# Designing a minibinder against a PhoH-like protein

The target is a PhoH-like protein from Enterobacteriaceae.

Target sequence: MNIDTREITLEPADNARLLSLCGPFDDNIKQLERRLGIEINRRDNHFKLTGRPICVTAAADILRSLYVDTAPMRGQIQDIEPEQIHLAIKEARVLEQSGGERAGVRQSGQYQKPNAA

Starting binder: MRRRRRRLTRRERREERREFRRFMRRLRRIIRESDTKREAERLAKYMVRRYTRRFGGNMPELERRALRMVDRRFDQ

Backbone model:
């Protein structure tokens, strides 16, 4: 089982946007960790992602996209909705599945859907 | 720098129609891939909101269409 470590930095650094990205009690980060089976460690706007390479790549892409979505609209920092994260994860899995053996959130022997019912 | 009124060219209209077809395909796929009816409803509502925020349209009508798609998937 290959484990990769990836570091990304979200620019521009903005504490309010980072709080929105992470969600209350880091719930958004925890959701990503649980659903992708990875570990995410944050210090300010630096993120260290550890896990299977396909999942780490998907998580990095998701974090970048979500951070863009926190940008102010009419002077207000935008919150990340739980559905937005859930959708991003599902879309990452679907896109990579249609691409065959390509990277992204693709089903592996260890990675399973979280619920059966 | 050109001051453009917000009208769409023929190419831009074609691109919008293509984006709607892509949106509908993604919506169907997400509903199919959802594990529960509640999950599908939440995701469908969000996807409709995001689409209409970007491209306009009748959000309540598109949402009702999306929820009927969810009903067909889960109430069978």
């Amino acid at each position: 089982m290959n484990i990769d470590t990836r570091e990304i930095t979200l620019e521009p650094a903005d504490n309010a946007r980072l709080l929105s990205l992470c969600g209350p009690f880091d719930d958004n980060i925890k959701q990503l960790e649980r659903r992708l089976g990875i570990e995410i460690n944050r210090r300010d706007n630096h993120f260290k992602l550890t896990g299977r390479p396909i999942c780490v790549t998907a998580a990095a892409d998701i974090l970048r996209s979500l951070y863009v979505d926190t940008a102010p609209m009419r002077g207000q920092i935008q919150d990340i909705e739980p559905e937005q994260i859930h959708l991003a994860i599902k879309e990452a899995r679907v896109l990579e599945q249609s691409g065959g053996e390509r990277a992204g959130v693709r089903q592996s022997g260890q990675y399973q859907k979280p619920n059966a019912a | 720098m050109r001051r453009r009124r917000r009208r769409l060219t023929r190419r831009e209209r074609r691109e919008e129609r293509r984006e709607f077809r892509r949106f509908m395909r993604r919506l169907r796929r997400i509903i199919r891939e959802s594990d529960t009816k509640r999950e599908a409803e939440r995701l469908a509502k969000y996807m409709v909101r995001r689409y209409t925020r970007r491209f306009g349209g009748n959000m309540p009508e598109l949402e009702r269409r999306a929820l009927r798609m969810v009903d067909r998937r889960f109430d069978q």

All structures and changes in binding here are predicted, not measured.

## Variant 1

For R26->Q + I30->M + D35->S + L43->V, the predicted call is weaker binding than the starting design. Originally, binder I30 rests against target L87, K90 and E91, and binder L43 against target E83, H86 and L87. The variant cannot be placed reliably. Reshaping both hydrophobic side chains around L87 may spoil the fit.

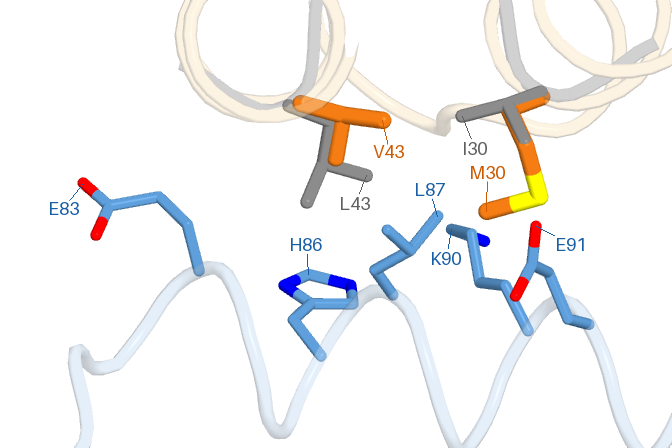
I30->M and L43->V overlaid on the earlier pose near target H86, L87 and K90, with old side chains gray, new ones orange and target residues blue. These views use one predicted model apiece and draw its polar contacts as dashes; the discussion ignores those that don't recur across predictions.

## Variant 2

According to the prediction, R26->L + R29->A + R42->Y + R50->A binds worse than the starting design. Of these binder arginines, only R42 has a firm contact, a salt bridge to target E83. Uncharged tyrosine cannot supply that, which may be why no convincing pose emerges.

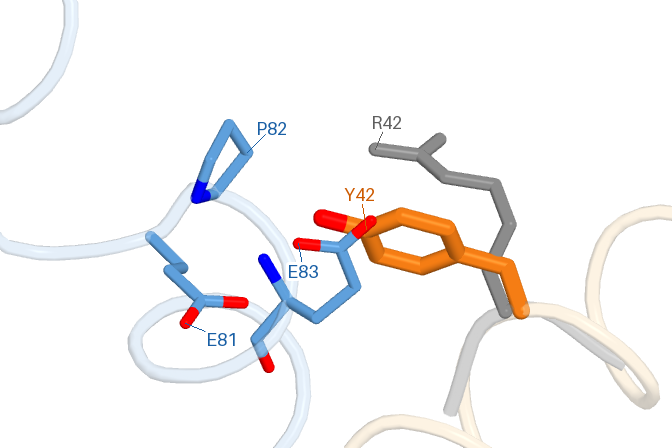
R42->Y overlaid on the earlier pose beside target E81, P82 and E83.

## Variant 3

Swap in F23->M + R26->V + E33->A + Y46->I and the predicted binding becomes far stronger. On the binder's second helix, I46 keeps tyrosine's contacts with target E83, Q84 and L87 but leaves E81. On the first helix, A33 gives up target V94 but retains the backbone hydrogen bond to K90. Binder V26 grazes target E91 and L95, and M23 has no steady contact.

The pose also shifts: binder R49 loses its salt bridge to target E81, while binder R50 gains one to E91 and binder R29 hydrogen-bonds to S98. Smaller side chains may let the helices settle differently, though no single replacement can take the credit. All four carry forward.

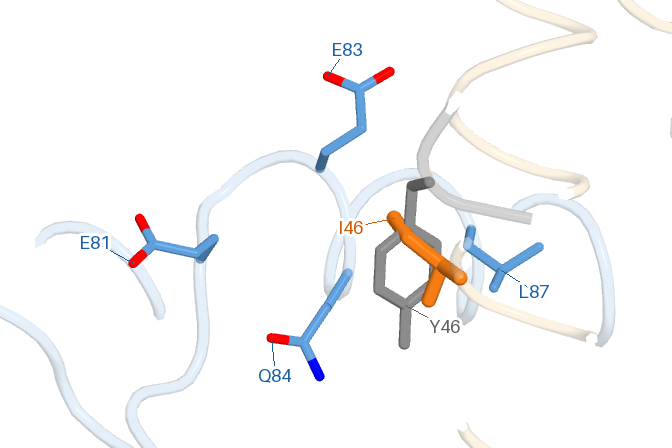
Y46->I with target E81, E83, Q84 and L87.

## Variant 4

The model gives R29->Q + R50->K greatly impaired binding relative to variant 3, the best design so far. Binder R29 touches target V94 and S98, while binder R50 lies against target D69 and pairs with E91. The variant has no dependable pose. Lysine keeps the charge at 50, so arginine's reach and broad hydrogen-bonding tip may matter there.

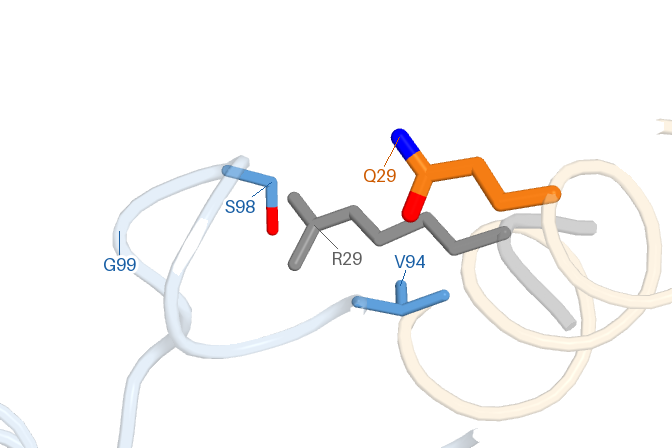
R29->Q near target V94, S98 and G99.

## Variant 5

Against variant 3, E39->L + R53->K likely loses on binding by a wide margin. Binder E39 hydrogen-bonds to target H86 and forms a salt bridge with K90, and leucine can do neither. Binder R53 bonds to the backbone of target D69 and A71 and leans on M73. Either replacement could explain why the pose becomes uncertain.

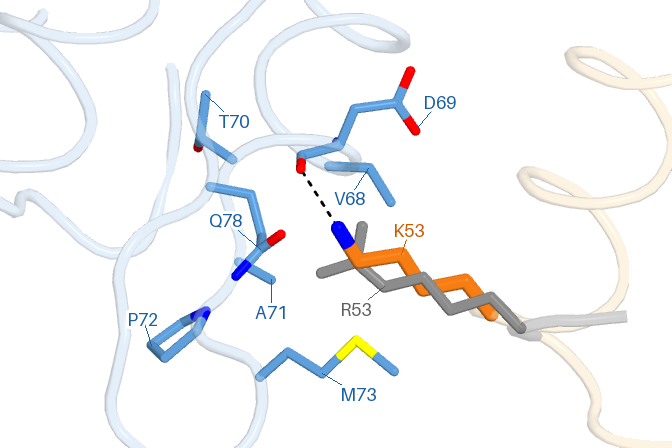
R53->K beside target D69, A71 and M73.

## Variant 6

Consider R29->N + I30->V + I46->V + R53->S, which is predicted to impair binding greatly. Every replacement shortens a contacting side chain, including the binder isoleucines that flank target L87. No reliable pose remains, plausibly because too little surface meets the target. Variant 3 stays in place.

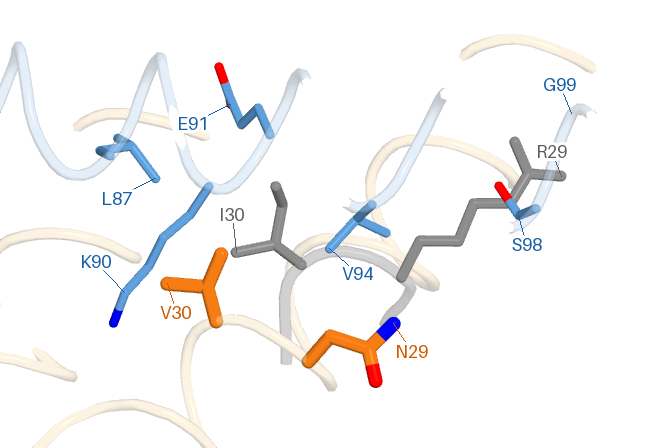
I30->V and R29->N near target L87, K90, E91, V94 and S98.

## Variant 7

For E15->R + F74->Y, the predicted call is improved binding relative to variant 3. Neither binder position contacts the target steadily, before or after. Elsewhere, binder R54 gains a salt bridge to target D69. The effect seems indirect, and the contacts do not reveal its cause. Both replacements carry forward.

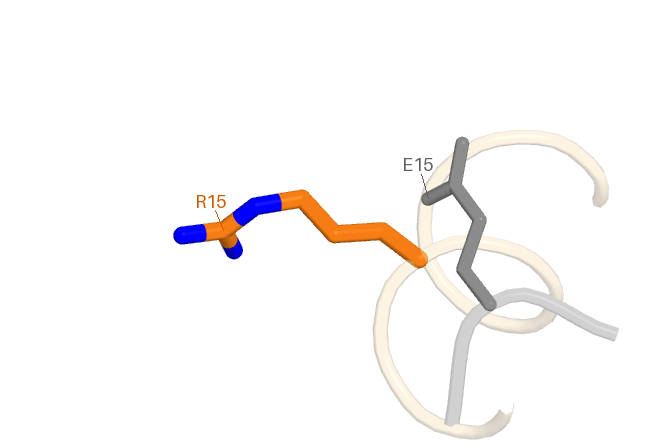
E15->R, with no target residue close enough to draw.

## Variant 8

According to the prediction, L43->K + R49->Y binds far worse than variant 7, the best design so far. Binder R49 has no steady contact, but binder L43 nestles among target E83, H86, L87 and K90. The variant finds no trustworthy pose, perhaps because lysine brings a charge against hydrophobic L87 and positive K90.

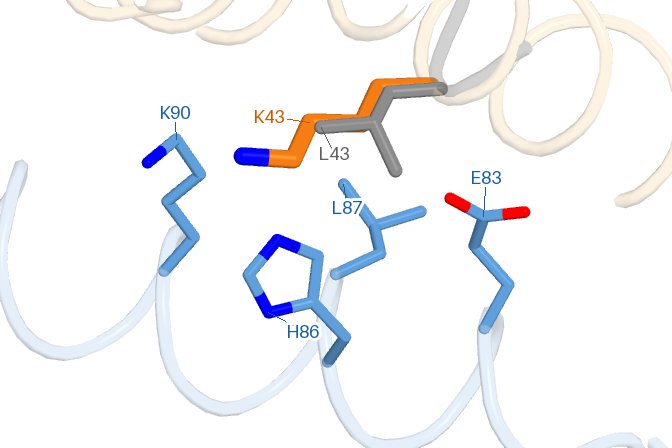
L43->K overlaid on the earlier pose among target E83, H86, L87 and K90.

## Variant 9

Swap in R22->I + L43->N + I46->F + R50->Y and the binder is expected to end up much weaker than variant 7. Binder L43 turns polar beside target L87, binder I46 grows bulkier against E83 and L87, and binder R50 surrenders the charge that pairs with E91. Any of these could leave the pose unresolved, as it is here.

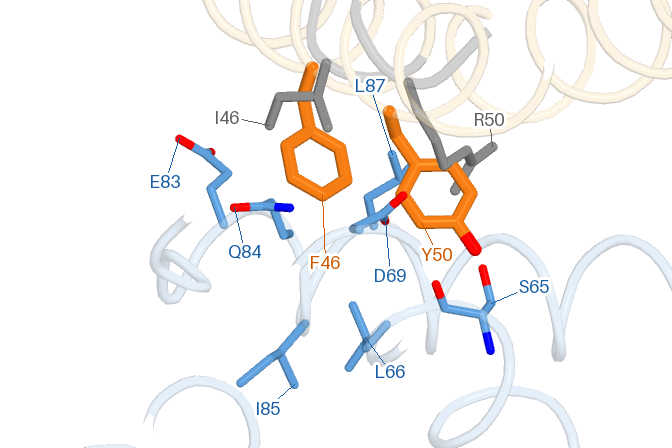
R50->Y and I46->F overlaid on the earlier pose near target D69, E83 and L87.

## Variant 10

The model gives R29->K + R54->K impaired binding relative to variant 7. Binder K29 preserves the contacts with target V94 and S98. Binder R54 hydrogen-bonds to the backbone and side chain of target S65 and pairs with D69, whereas K54 holds none of these steadily. This suggests that position 54 needs arginine's forked tip as well as its charge.

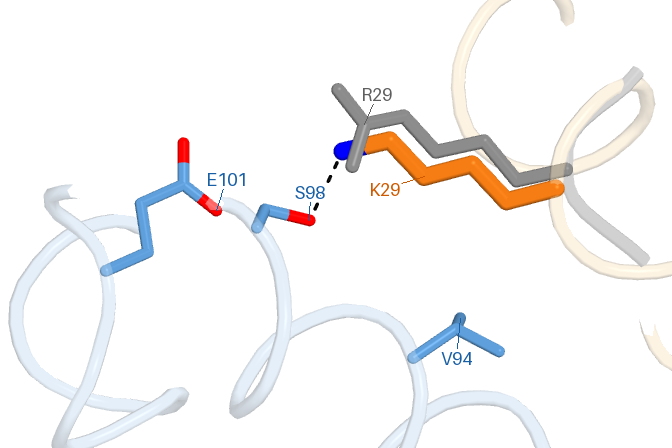
R29->K near target V94, S98 and E101.

## Variant 11

Against variant 7, S34->T + R54->Q likely loses heavily on binding. Binder loop residue 34 only brushes target K90 either way. Binder Q54, shorter and uncharged, lets go of target S65 and D69, and binder I30 also slips off target L87. The pattern again points toward arginine at 54, although that replacement is never tested alone.

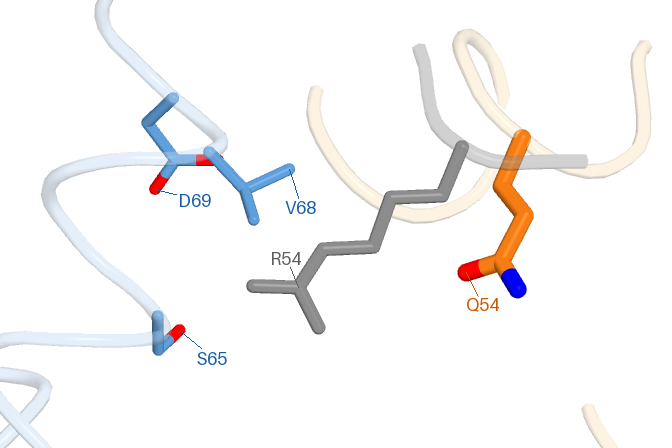
R54->Q with target S65, V68 and D69.

## Variant 12

Consider V26->F + E39->S, which the model expects to weaken binding sharply. Binder V26 just reaches target E91 and L95, where a phenyl ring might crowd the interface. Serine at 39 lacks the length and charge to reproduce the bonds to target H86 and K90. No credible pose results, and variant 7 stays in place.

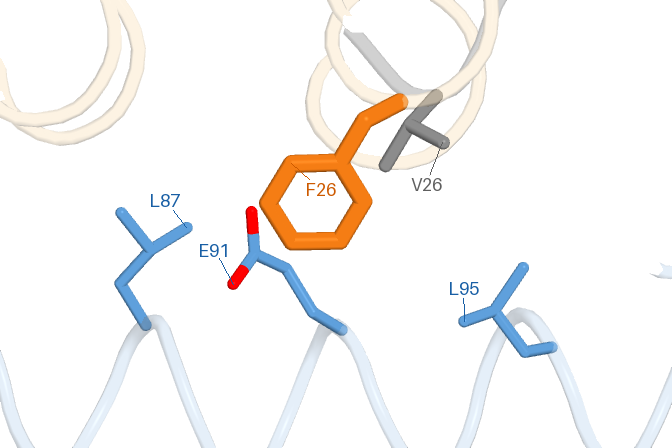
V26->F overlaid on the earlier pose near target L87, E91 and L95.

## Variant 13

For R29->L + R73->Y, the predicted call is improved binding relative to variant 7. Binder L29 drops the hydrogen bond to target S98 but stays against V94, which binder I30 now touches too. Y73, on the binder's third helix, makes a faint new contact with target K113. The S98 bond therefore looks dispensable, and hydrophobic cover for V94 may be more useful. Both replacements carry forward, their contributions unseparated.

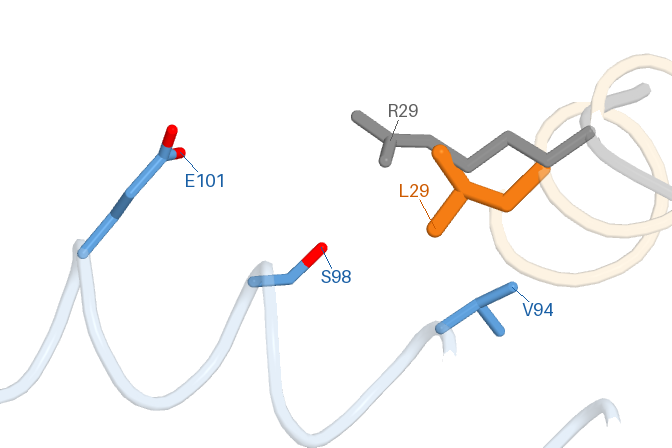
R29->L near target V94, S98 and E101.

## Variant 14

According to the prediction, R6->K + P60->A binds about as well as variant 13, the best design so far. The pose shifts, but neither binder position has a steady target contact before or after, which fits a neutral result. The replacements are not kept.

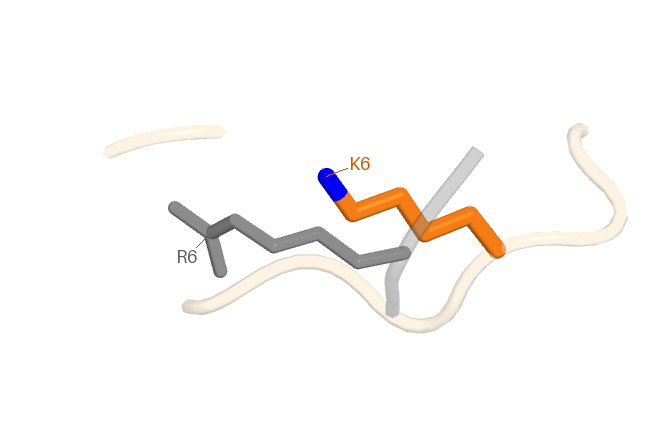
R6->K with the old binder overlaid on the new pose and no target residue close enough to draw.

## Variant 15

Swap in R17->E + Y51->L and predicted binding falls far below that of variant 13. Neither binder position touches the target steadily in either design, yet binder M47 loses contact with target L87. Altered support for the helices is possible, but the contacts do not explain so large a drop.

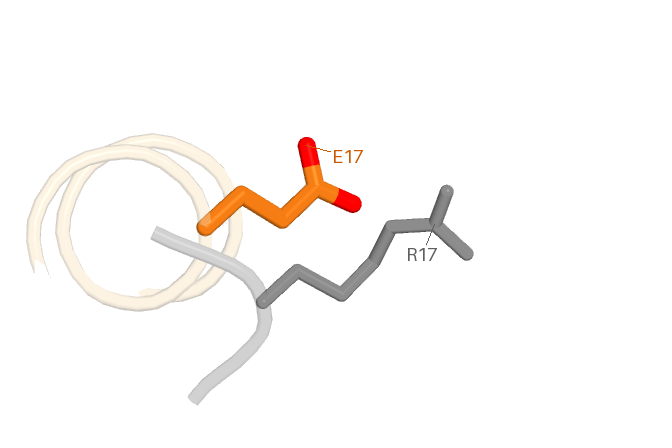
R17->E, with no target residue near enough to show.

## Variant 16

The model gives I30->P + R42->K + R50->K + Y73->W severely impaired binding relative to variant 13, and no settled pose. Binder I30 spans target L87, K90, E91 and V94, and proline there probably distorts the helix. The lysines also alter the partners of target E83 and E91, so the cause may be shared.

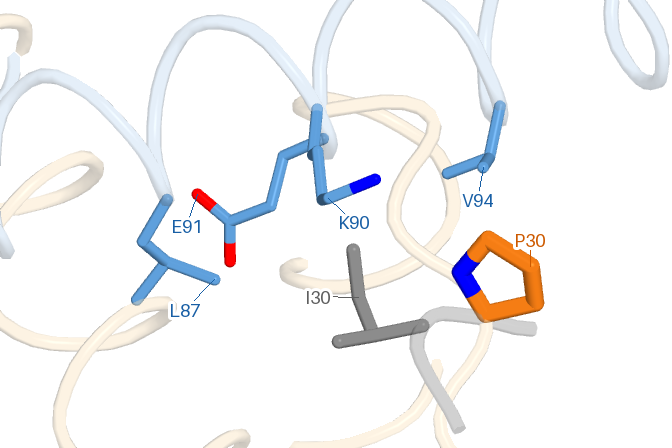
I30->P overlaid on the earlier pose beside target L87, K90, E91 and V94.

## Variant 17

Against variant 13, L29->M + A33->Q + E39->A + M47->F likely loses badly on binding. Alanine cannot make binder E39's bonds to target H86 and K90. The other replacements put longer or bulkier side chains beside target V94, K90 and L87. With the pose uncertain, lost bonds and crowding cannot be told apart.

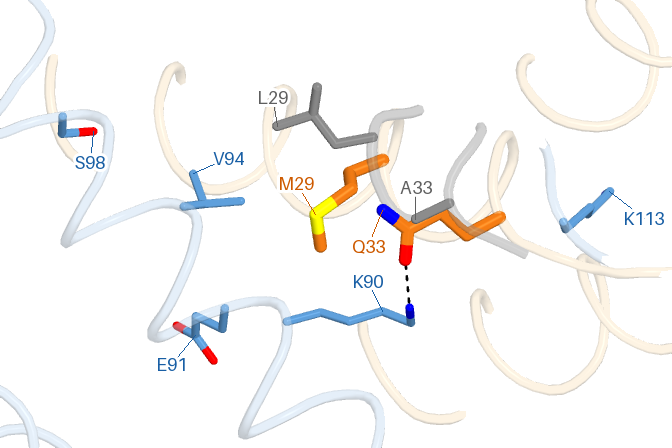
A33->Q and L29->M near target K90, E91 and V94.

## What this target wants

The best design overall is variant 13, which carries E15->R + F23->M + R26->V + R29->L + E33->A + Y46->I + R73->Y + F74->Y. It is predicted to bind far better than the start, with a confidently modelled interface.

Final binder: MRRRRRRLTRRERRRERREFRRMMRVLRLIIRASDTKREAERLAKIMVRRYTRRFGGNMPELERRALRMVDRYYDQ

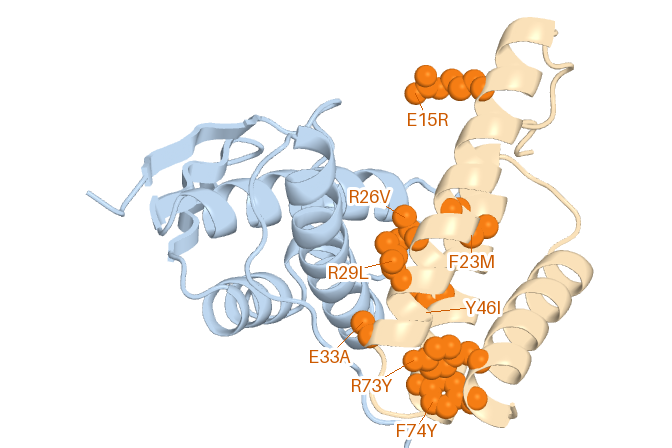
The final complex, with the target pale blue, the binder pale orange and side chains that differ from the start as orange spheres.

The predictions favor medium-sized hydrophobic side chains at the center: binder I30, L43, I46 and M47 around target L87, with L29 and I30 covering V94. Small residues suit binder positions 26 and 33, where the backbone of A33 bonds to target K90.

Around this center, they favor matched charges. Binder E39 engages target H86 and K90. Binder arginines 42, 50 and 54 pair with target E83, E91 and D69, respectively, while R54 also bonds to S65 and R53 rests on M73.

Because replacements always come in groups, the cautions are inferences. The predictions argue against trading those arginines even for lysine, removing the acid at 39, shrinking L43 or making it polar, and putting proline at 30. They also favor care away from the interface, where replacements can still change predicted binding considerably.